A lone tryptophan, set on a strand among lysines and an arginine, marks this site on a protein of a MazF family toxin-antitoxin system from Lactobacillaceae. The site also offers two isoleucines and two tyrosines amid still more lysines. The binder is a helical miniprotein of 72 residues. All structures and binding outcomes here come from computational prediction, and none is measured.

Target sequence: MKSNRIYTAYVAWKTGGKRRPVLVVEDNDNSVTVLKITTKYQSKSSKIKKYYYPIIDWQKSGLKEKSYIDTIKKVNLLKSDVSFHYVGRLSSQDKNGLRKFIDELG

Starting binder: GLMALAREFVSGRAPNLDEAAQAFLEEAKRTGEPLSREDRKALREAAEDFYLSGRLAPFEFSQIDDYLDELD

Predicted complex (target, then binder):
Amino acid sequence: MKSNRIYTAYVAWKTGGKRRPVLVVEDNDNSVTVLKITTKYQSKSSKIKKYYYPIIDWQKSGLKEKSYIDTIKKVNLLKSDVSFHYVGRLSSQDKNGLRKFIDELG
Amino acid sequence: GLMALAREFVSGRAPNLDEAAQAFLEEAKRTGEPLSREDRKALREAAEDFYLSGRLAPFEFSQIDDYLDELD
């Protein structure tokens, strides 16, 4: 899987899980490192919102509604455990914007 | 119960908030008990504050954040 491409993948946490859009940031032999993509933004505090990159060209990238890249925690997904279904890729503007956004976080 | 663990975590008095978060999440997984809107709001605010102050690790914060996002 190539970096800056968006797939749907099952992402689990302690109390549950769901298939959700993810951005691939690194592809290793047995796993991929991803950032979660979410629409759940308005409920966050202003200080937490600064870790959520607002995707500008979300429709061109294959997303169904205004979506945000959650930069708080990278998730490792084992390729043997997870089916990935291709959605699209970040626009050049969003690829550059995300890099700048992450650099400015620190 | 679940409400009591949520309120203990929110209090911030536990010596290890990562462990307190895990205890809450294990109970939430085991019981499936609902939390009131007020308790969910308090839990989100506390988890965010603890994360931003370095008292809660990114992993435990993200677990609580995902839990709350799915209740809303």

Each trial mutates the baseline, meaning the best binder so far, and is compared with it.

Q: Binder residues Tyr51 on helix 3 and Phe61 on helix 4 both rest against target Ile48 and Ile72. What do Y51D and F61W do together?

A: Predicted affinity falls sharply, and the pair is dropped. No reliable binding pose emerges. A charge beside the isoleucines or an oversized ring could be responsible.

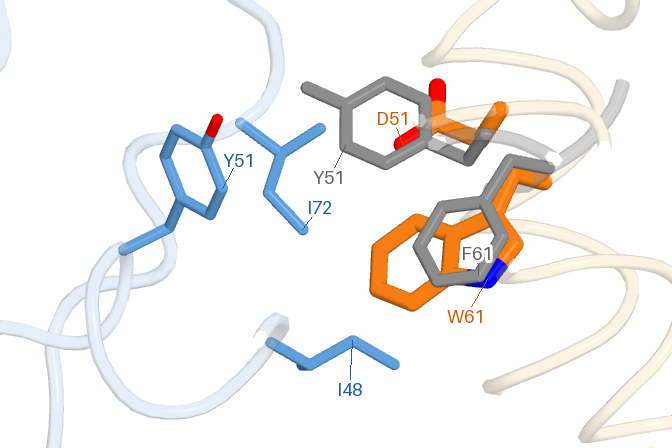
Y51D and F61W near target Ile48, Tyr51 and Ile72, with old side chains gray, new ones orange and target residues blue. Throughout, dashed lines are the polar contacts of just the one model drawn; the text goes by what most predictions agree on, which may be fewer bonds.

Q: On binder helix 4, Phe61 covers the target isoleucines, while Asp66 touches target Trp13 and forms salt bridges with Arg20 and Lys36. How do F61M and D66M fare?

A: The variant ranks far worse and is discarded. It cannot be placed on the target with confidence, plausibly because it gives up both an aromatic ring and a well-paired charge.

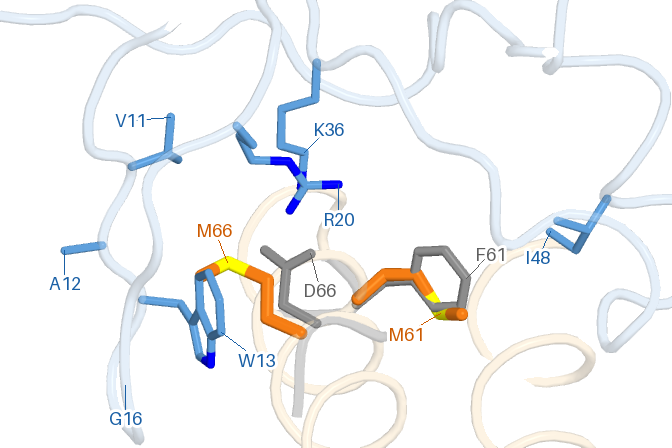
F61M and D66M laid onto the earlier pose, near target Trp13, Arg20, Lys36 and Ile48.

Q: Binder Leu25 on helix 2 lies against target Lys14 and Thr15. Binder Glu48 on helix 3 hydrogen-bonds to target Ser45 and touches Ile48. What follows from L25D with E48N?

A: A large predicted loss follows, so the baseline stays. The pose is uncertain, but aspartate probably replaces leucine's nonpolar surface poorly, and the shorter asparagine may not reach the serine.

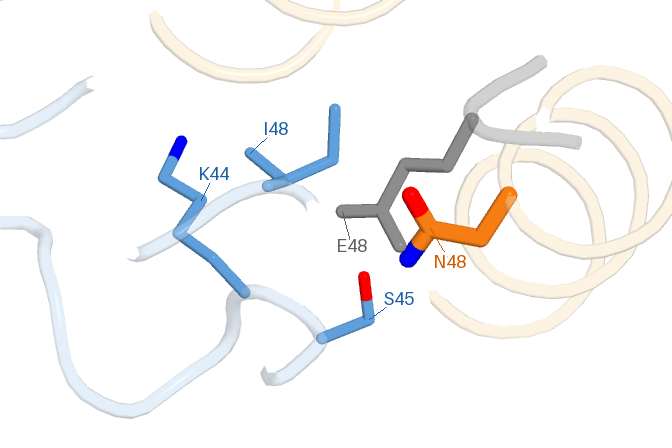
E48N laid onto the earlier pose, beside target Lys44, Ser45 and Ile48.

Q: On binder helix 2, Glu26 forms a salt bridge with target Lys14, and Lys29 leans on target Thr15. What happens with E26A and K29D?

A: Predicted affinity is about unchanged, and neither mutation is adopted. Ala26 only grazes Lys14, while Asp29 still meets Thr15. The salt bridge seems dispensable, at least in this pairing.

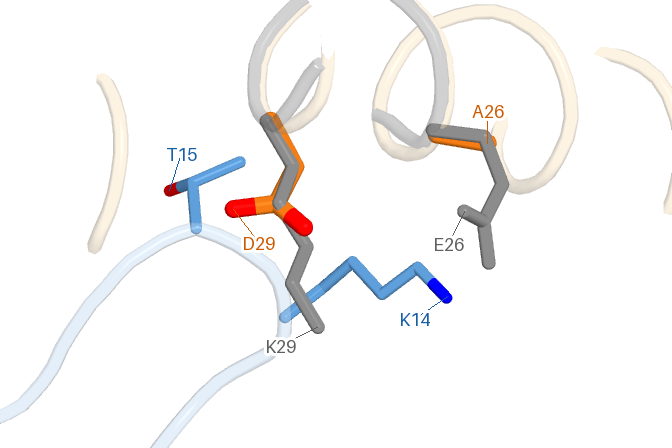
E26A and K29D beside target Lys14 and Thr15.

Q: F61Y adds a hydroxyl to the binder ring that lies against target Ile48 and Ile72. What is the effect?

A: Predicted affinity rises greatly, and F61Y enters the baseline. Tyr61 rests on Ile72, and binder Arg44 now presses against target Lys44. The hydroxyl may suit the polar rim of this patch, though it shows no hydrogen bond to the target and the contacts do not explain so large a gain.

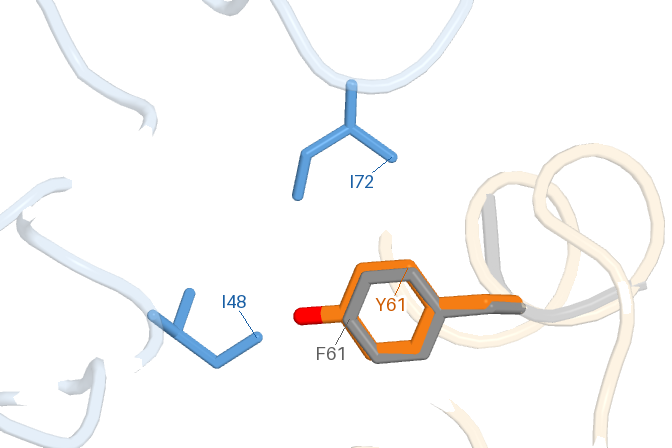
F61Y beside target Ile48 and Ile72.

Q: Binder Leu52 on helix 3 contacts target Lys47 and Ile48. Binder Gln63 on helix 4 touches target Trp13 and hydrogen-bonds to the Lys14 backbone. How do L52E and Q63W rank?

A: They rank far worse and are set aside. Glu52 keeps Lys47 and hydrogen-bonds to target Tyr51 but leaves Ile48. Trp63 meets Trp13 without the backbone bond, and binder Gln22 and Leu25 release the target's Lys14 loop. Either mutation could account for the damage.

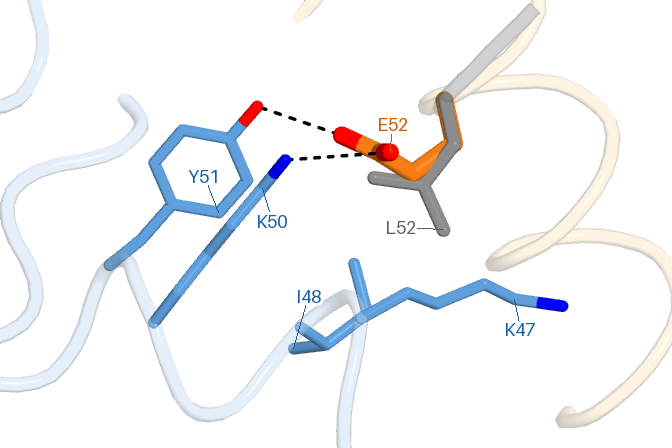
L52E among target Lys47, Ile48, Lys50 and Tyr51.

Q: Binder Phe59 on helix 4 lies along target Lys73. What does the larger ring of F59W do?

A: It makes a poorer predicted binder, so phenylalanine stays. Trp59 touches the same lysine. The added bulk finds no new partner, but the contacts leave the loss unexplained.

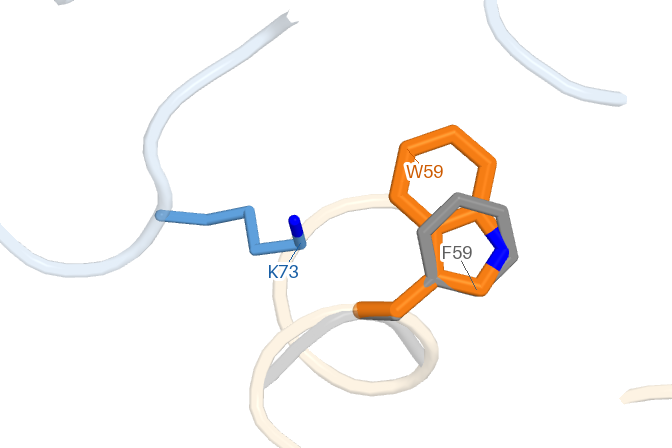
F59W beside target Lys73.

Q: Binder Arg44 on helix 3 touches target Lys44 despite their like charges, and binder Gln63 holds target Trp13 and the Lys14 backbone. What comes of R44S with Q63I?

A: Predicted affinity falls, and the baseline stands. Ser44 makes no lasting contact, and Ile63 keeps only Trp13. The pose shifts, taking binder Gln22 and Leu25 off the Lys14 loop. Any relief from repulsion is apparently outweighed, perhaps by the missing backbone bond.

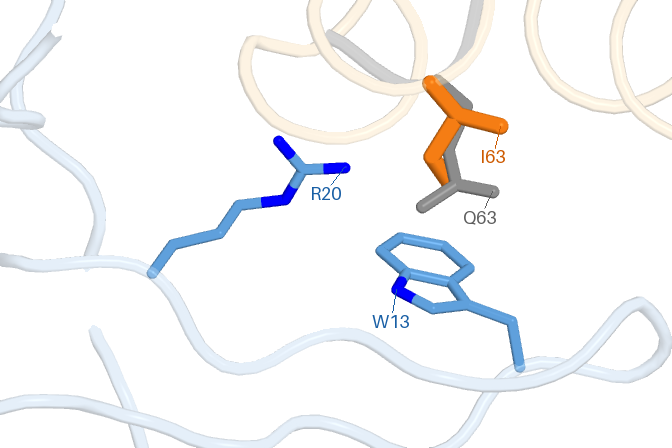
Q63I near target Trp13 and Arg20, with the old binder laid onto the new pose.

Q: Binder Phe50 on helix 3 has no consistent contact with the target. How does F50H fare?

A: It ranks worse and is not kept. His50 also stays clear of the target, yet binder Gln22, Leu25 and Tyr67 lose contacts with the Lys14 loop, while binder Asp65 gains a salt bridge to target Lys36. Phenylalanine may help hold the binder's own helices in position.

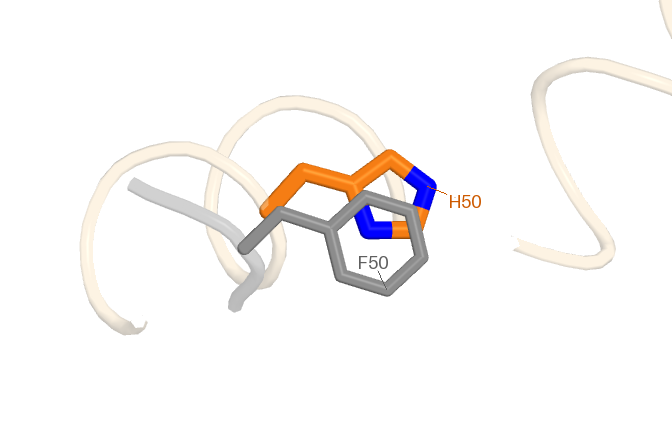
F50H, with no target residue close enough to be drawn.

Q: Binder Gln63 engages target Trp13 and the Lys14 backbone, while the binder's terminal Asp72 just brushes target Lys40. What do Q63M and D72T bring?

A: They bring a predicted loss and are dropped. Met63 keeps Trp13, Thr72 has no stable partner, and the pose shifts. Every replacement of Gln63 forfeits the backbone bond, which suggests that it anchors the loop, although none is tested alone.

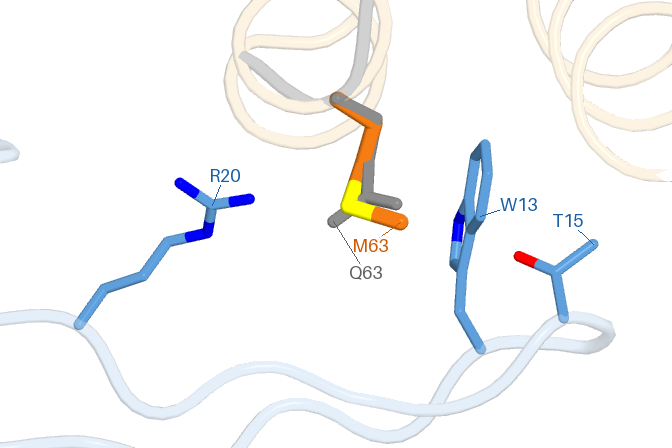
Q63M near target Trp13, Thr15 and Arg20, with the old binder laid onto the new pose.

Q: Binder Lys29 contacts target Thr15, and binder Arg44 contacts target Lys44. What is the result of K29S with R44P?

A: The variant is a much poorer predicted binder and goes no further. Ser29 keeps Thr15 and hydrogen-bonds to the target's Lys14 backbone. Pro44 loses touch, and binder Asp69 gives up its bonds to target Lys40 and Lys44. Proline may distort helix 3, though its effect is not isolated.

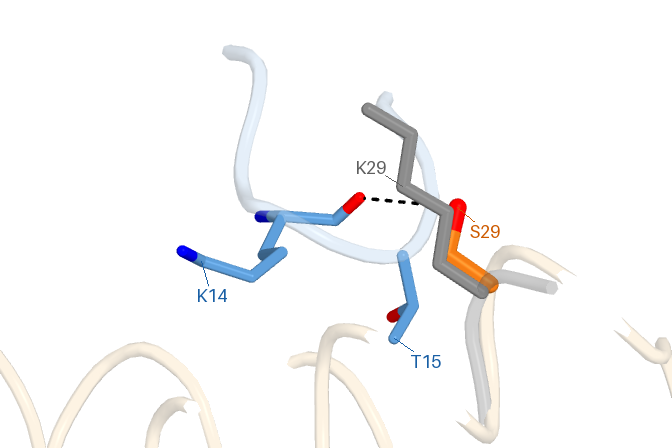
K29S beside target Lys14 and Thr15.

Q: Binder Gln22 on helix 2 hydrogen-bonds to target Lys14. What does the negative charge of Q22E do?

A: The design ranks about the same, and glutamine remains. Glu22 forms a salt bridge with that lysine, probably trading one polar contact for another of similar worth.

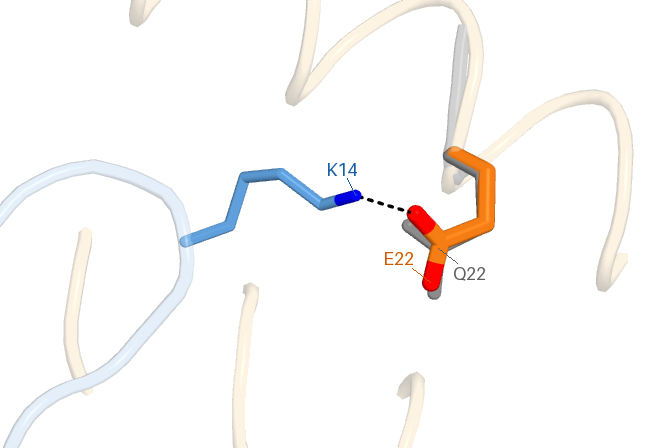
Q22E beside target Lys14.

Q: Binder Tyr61 rests on target Ile72. How does Y61H compare?

A: Predicted affinity falls, so tyrosine is retained. In a shifted pose, His61 leaves Ile72 and only skims target Lys36 and Lys44. The smaller, more polar ring probably covers the nonpolar patch less well.

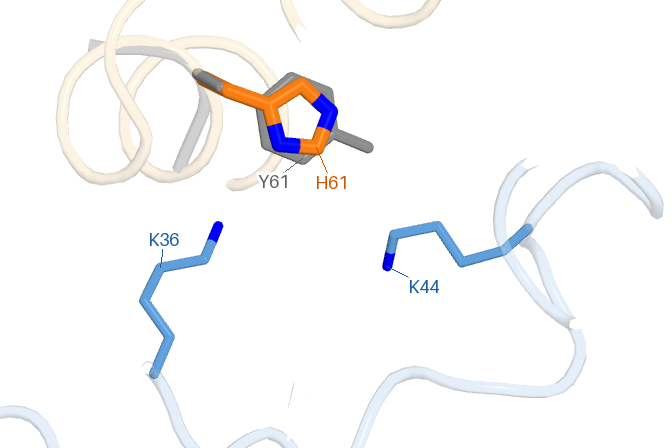
Y61H near target Lys36 and Lys44, with the old binder laid onto the new pose.

Q: K29E reverses the charge of the binder lysine lying against target Thr15. What happens on this lysine-rich site?

A: There is a large predicted loss, and Lys29 stays. Glu29 moves to target Lys14, while binder Leu25 loses that lysine, binder Gln63 loses target Trp13, and binder Asp69 loses its hydrogen bond to target Lys40. Since aspartate is tolerated here alongside E26A, repulsion from binder Glu26, one turn away, is a possible cause.

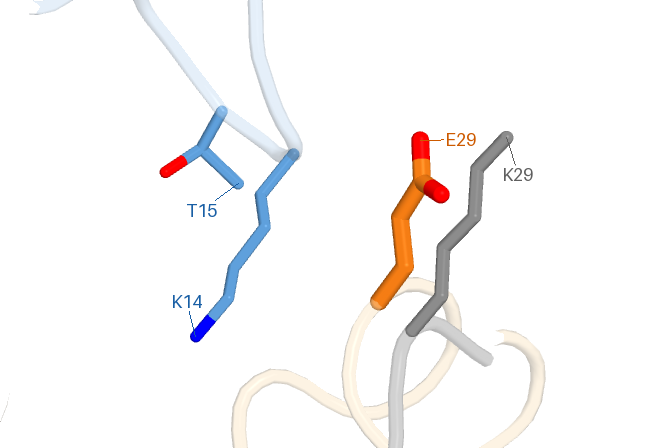
K29E beside target Lys14 and Thr15.

Q: On binder helix 4, Pro58 meets target Lys73 and Tyr67 meets target Thr15. Where do P58W and Y67T leave the design?

A: It ranks far worse, and both are discarded. Trp58 reaches target Val22, Lys36 and Val75 in a shifted pose, and Thr67 loses hold of the target. The bulky indole may win its contacts by displacing the rest of the binder.

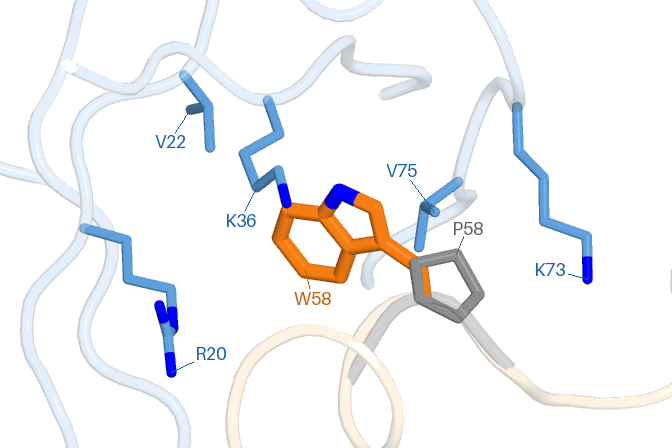
P58W near target Val22, Lys36, Lys73 and Val75, with the old binder laid onto the new pose.

Q: Binder Phe59 touches target Lys73, and binder Tyr61 touches target Ile72. What about F59N with Y61F?

A: Predicted affinity falls steeply, leaving the baseline in place. The binder shifts, with Asn59 grazing target Val11 and Trp13, and Phe61 lying against target Lys44. Undoing F61Y likely explains much of this, and the asparagine's share is unknown.

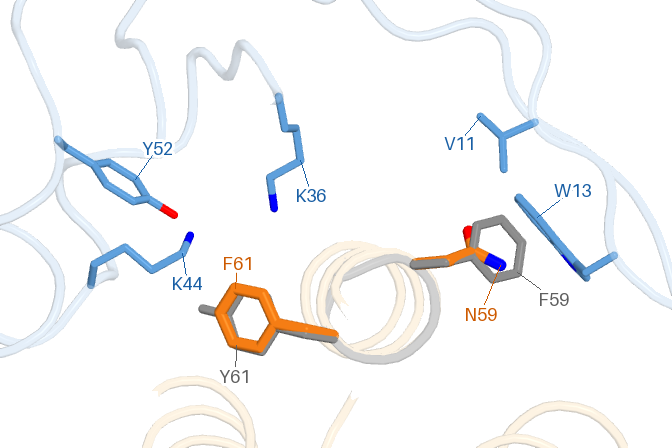
F59N and Y61F near target Val11, Trp13 and Lys44, with the old binder laid onto the new pose.

Q: Binder Lys29 and Tyr67 both contact target Thr15. What happens when K29A and Y67T shorten them?

A: The result is a poorer predicted binder, which is not kept. Ala29 touches target Lys14 and Thr15, and Thr67 hydrogen-bonds to Thr15. However, binder Gln22, Leu25 and Glu26 each lose an interaction with this loop, suggesting that the longer side chains seat it better.

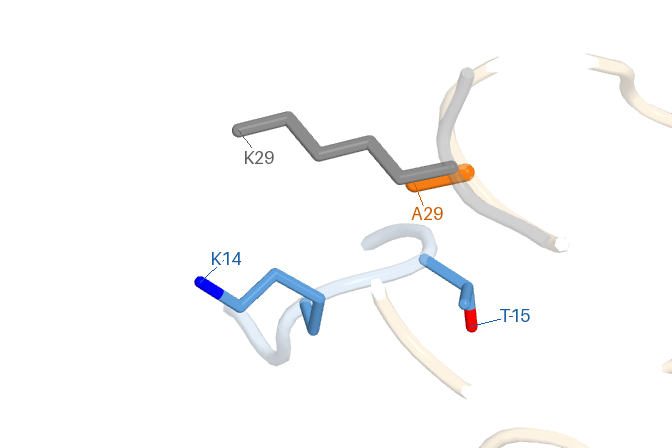
K29A beside target Lys14 and Thr15.

Q: Binder Lys29 sits on target Thr15, and binder Leu52 on target Lys47 and Ile48. How do K29Q and L52Y perform?

A: A large predicted loss rules the pair out. Gln29 keeps Thr15, while the new tyrosine contacts target Ile48 and Tyr51. The pose shifts, and binder Gln22 and Leu25 leave the Lys14 loop. Leucine may fit this spot best, but both of its replacements come with a second mutation.

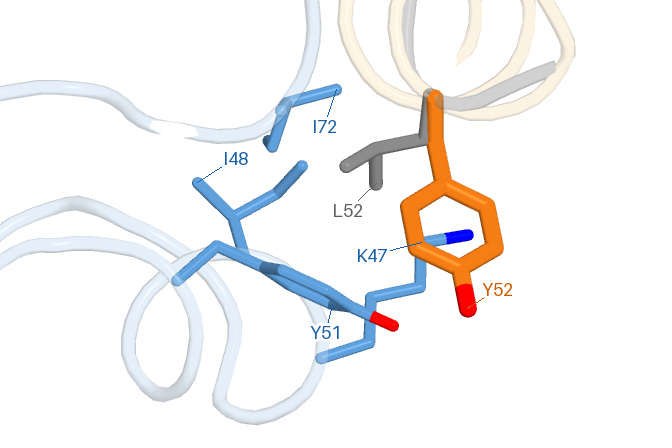
L52Y near target Lys47, Ile48, Tyr51 and Ile72, with the old binder laid onto the new pose.

Q: Binder Tyr51 nestles against target Ile48, Tyr51 and Ile72, and binder Phe59 against target Lys73. What do Y51F and F59E do?

A: Predicted affinity rises, and both join the baseline. Phe51 and Glu59 keep the same partners, while binder Arg44 eases off target Lys44. Phenylalanine may better suit the nonpolar patch, and glutamate the positive surroundings, although no salt bridge to Lys73 appears. Neither mutation can be credited alone.

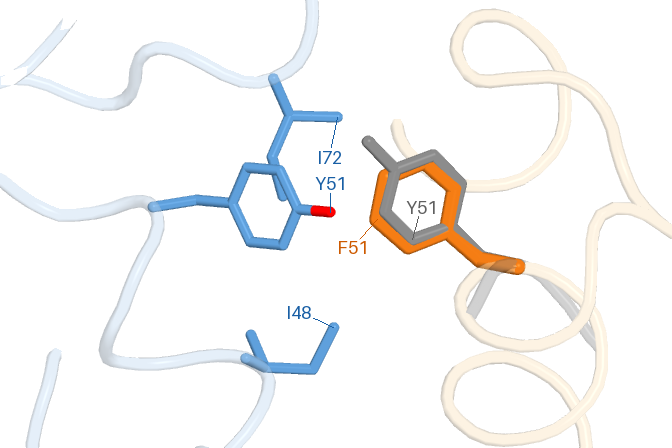
Y51F among target Ile48, Tyr51 and Ile72.

The best design overall carries Y51F, F59E and F61Y. It ranks far better than the starting binder, and its interface is predicted with confidence.

Final binder: GLMALAREFVSGRAPNLDEAAQAFLEEAKRTGEPLSREDRKALREAAEDFFLSGRLAPEEYSQIDDYLDELD

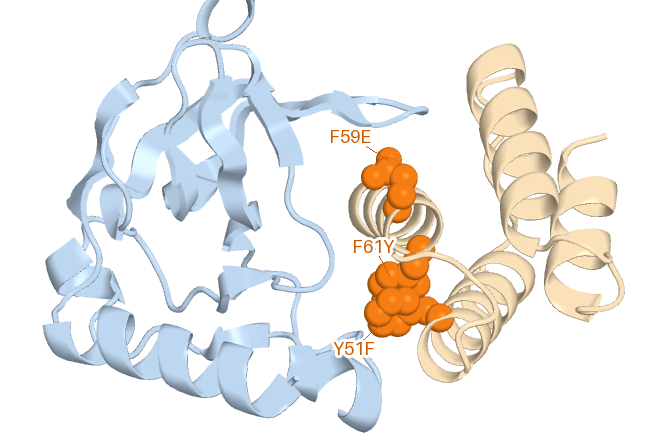
The final complex, with the target pale blue, the binder pale orange and the side chains from Y51F, F59E and F61Y as orange spheres.

The predictions favor a binder that covers target Ile48 and Ile72 with aromatic rings: tyrosine at binder position 61, the clearest single gain, and phenylalanine at 51, with Leu52 alongside. At target Trp13 and the following loop, they favor the backbone hydrogen bond of binder Gln63, supported by packing from Leu25, Lys29 and Tyr67. Acidic binder residues surround these contacts. Asp65, Asp66, Asp69 and Glu70 pair with the target's positive charges, Glu48 bonds to target Ser45, and Glu59 lies against target Lys73. Many of these preferences rest on paired mutations or on modelled contacts alone, while binder positions 22 and 26 appear more forgiving.

In the binder, the predictions argue against histidine at 50 or 61, tryptophan at 59, and glutamate at 29 next to Glu26. Less directly, they warn against a charge at 51 or 52, bulk at 58 and proline within helix 3. They also favor preserving the pose, since every variant that shifts it ranks worse, whatever new contacts it makes.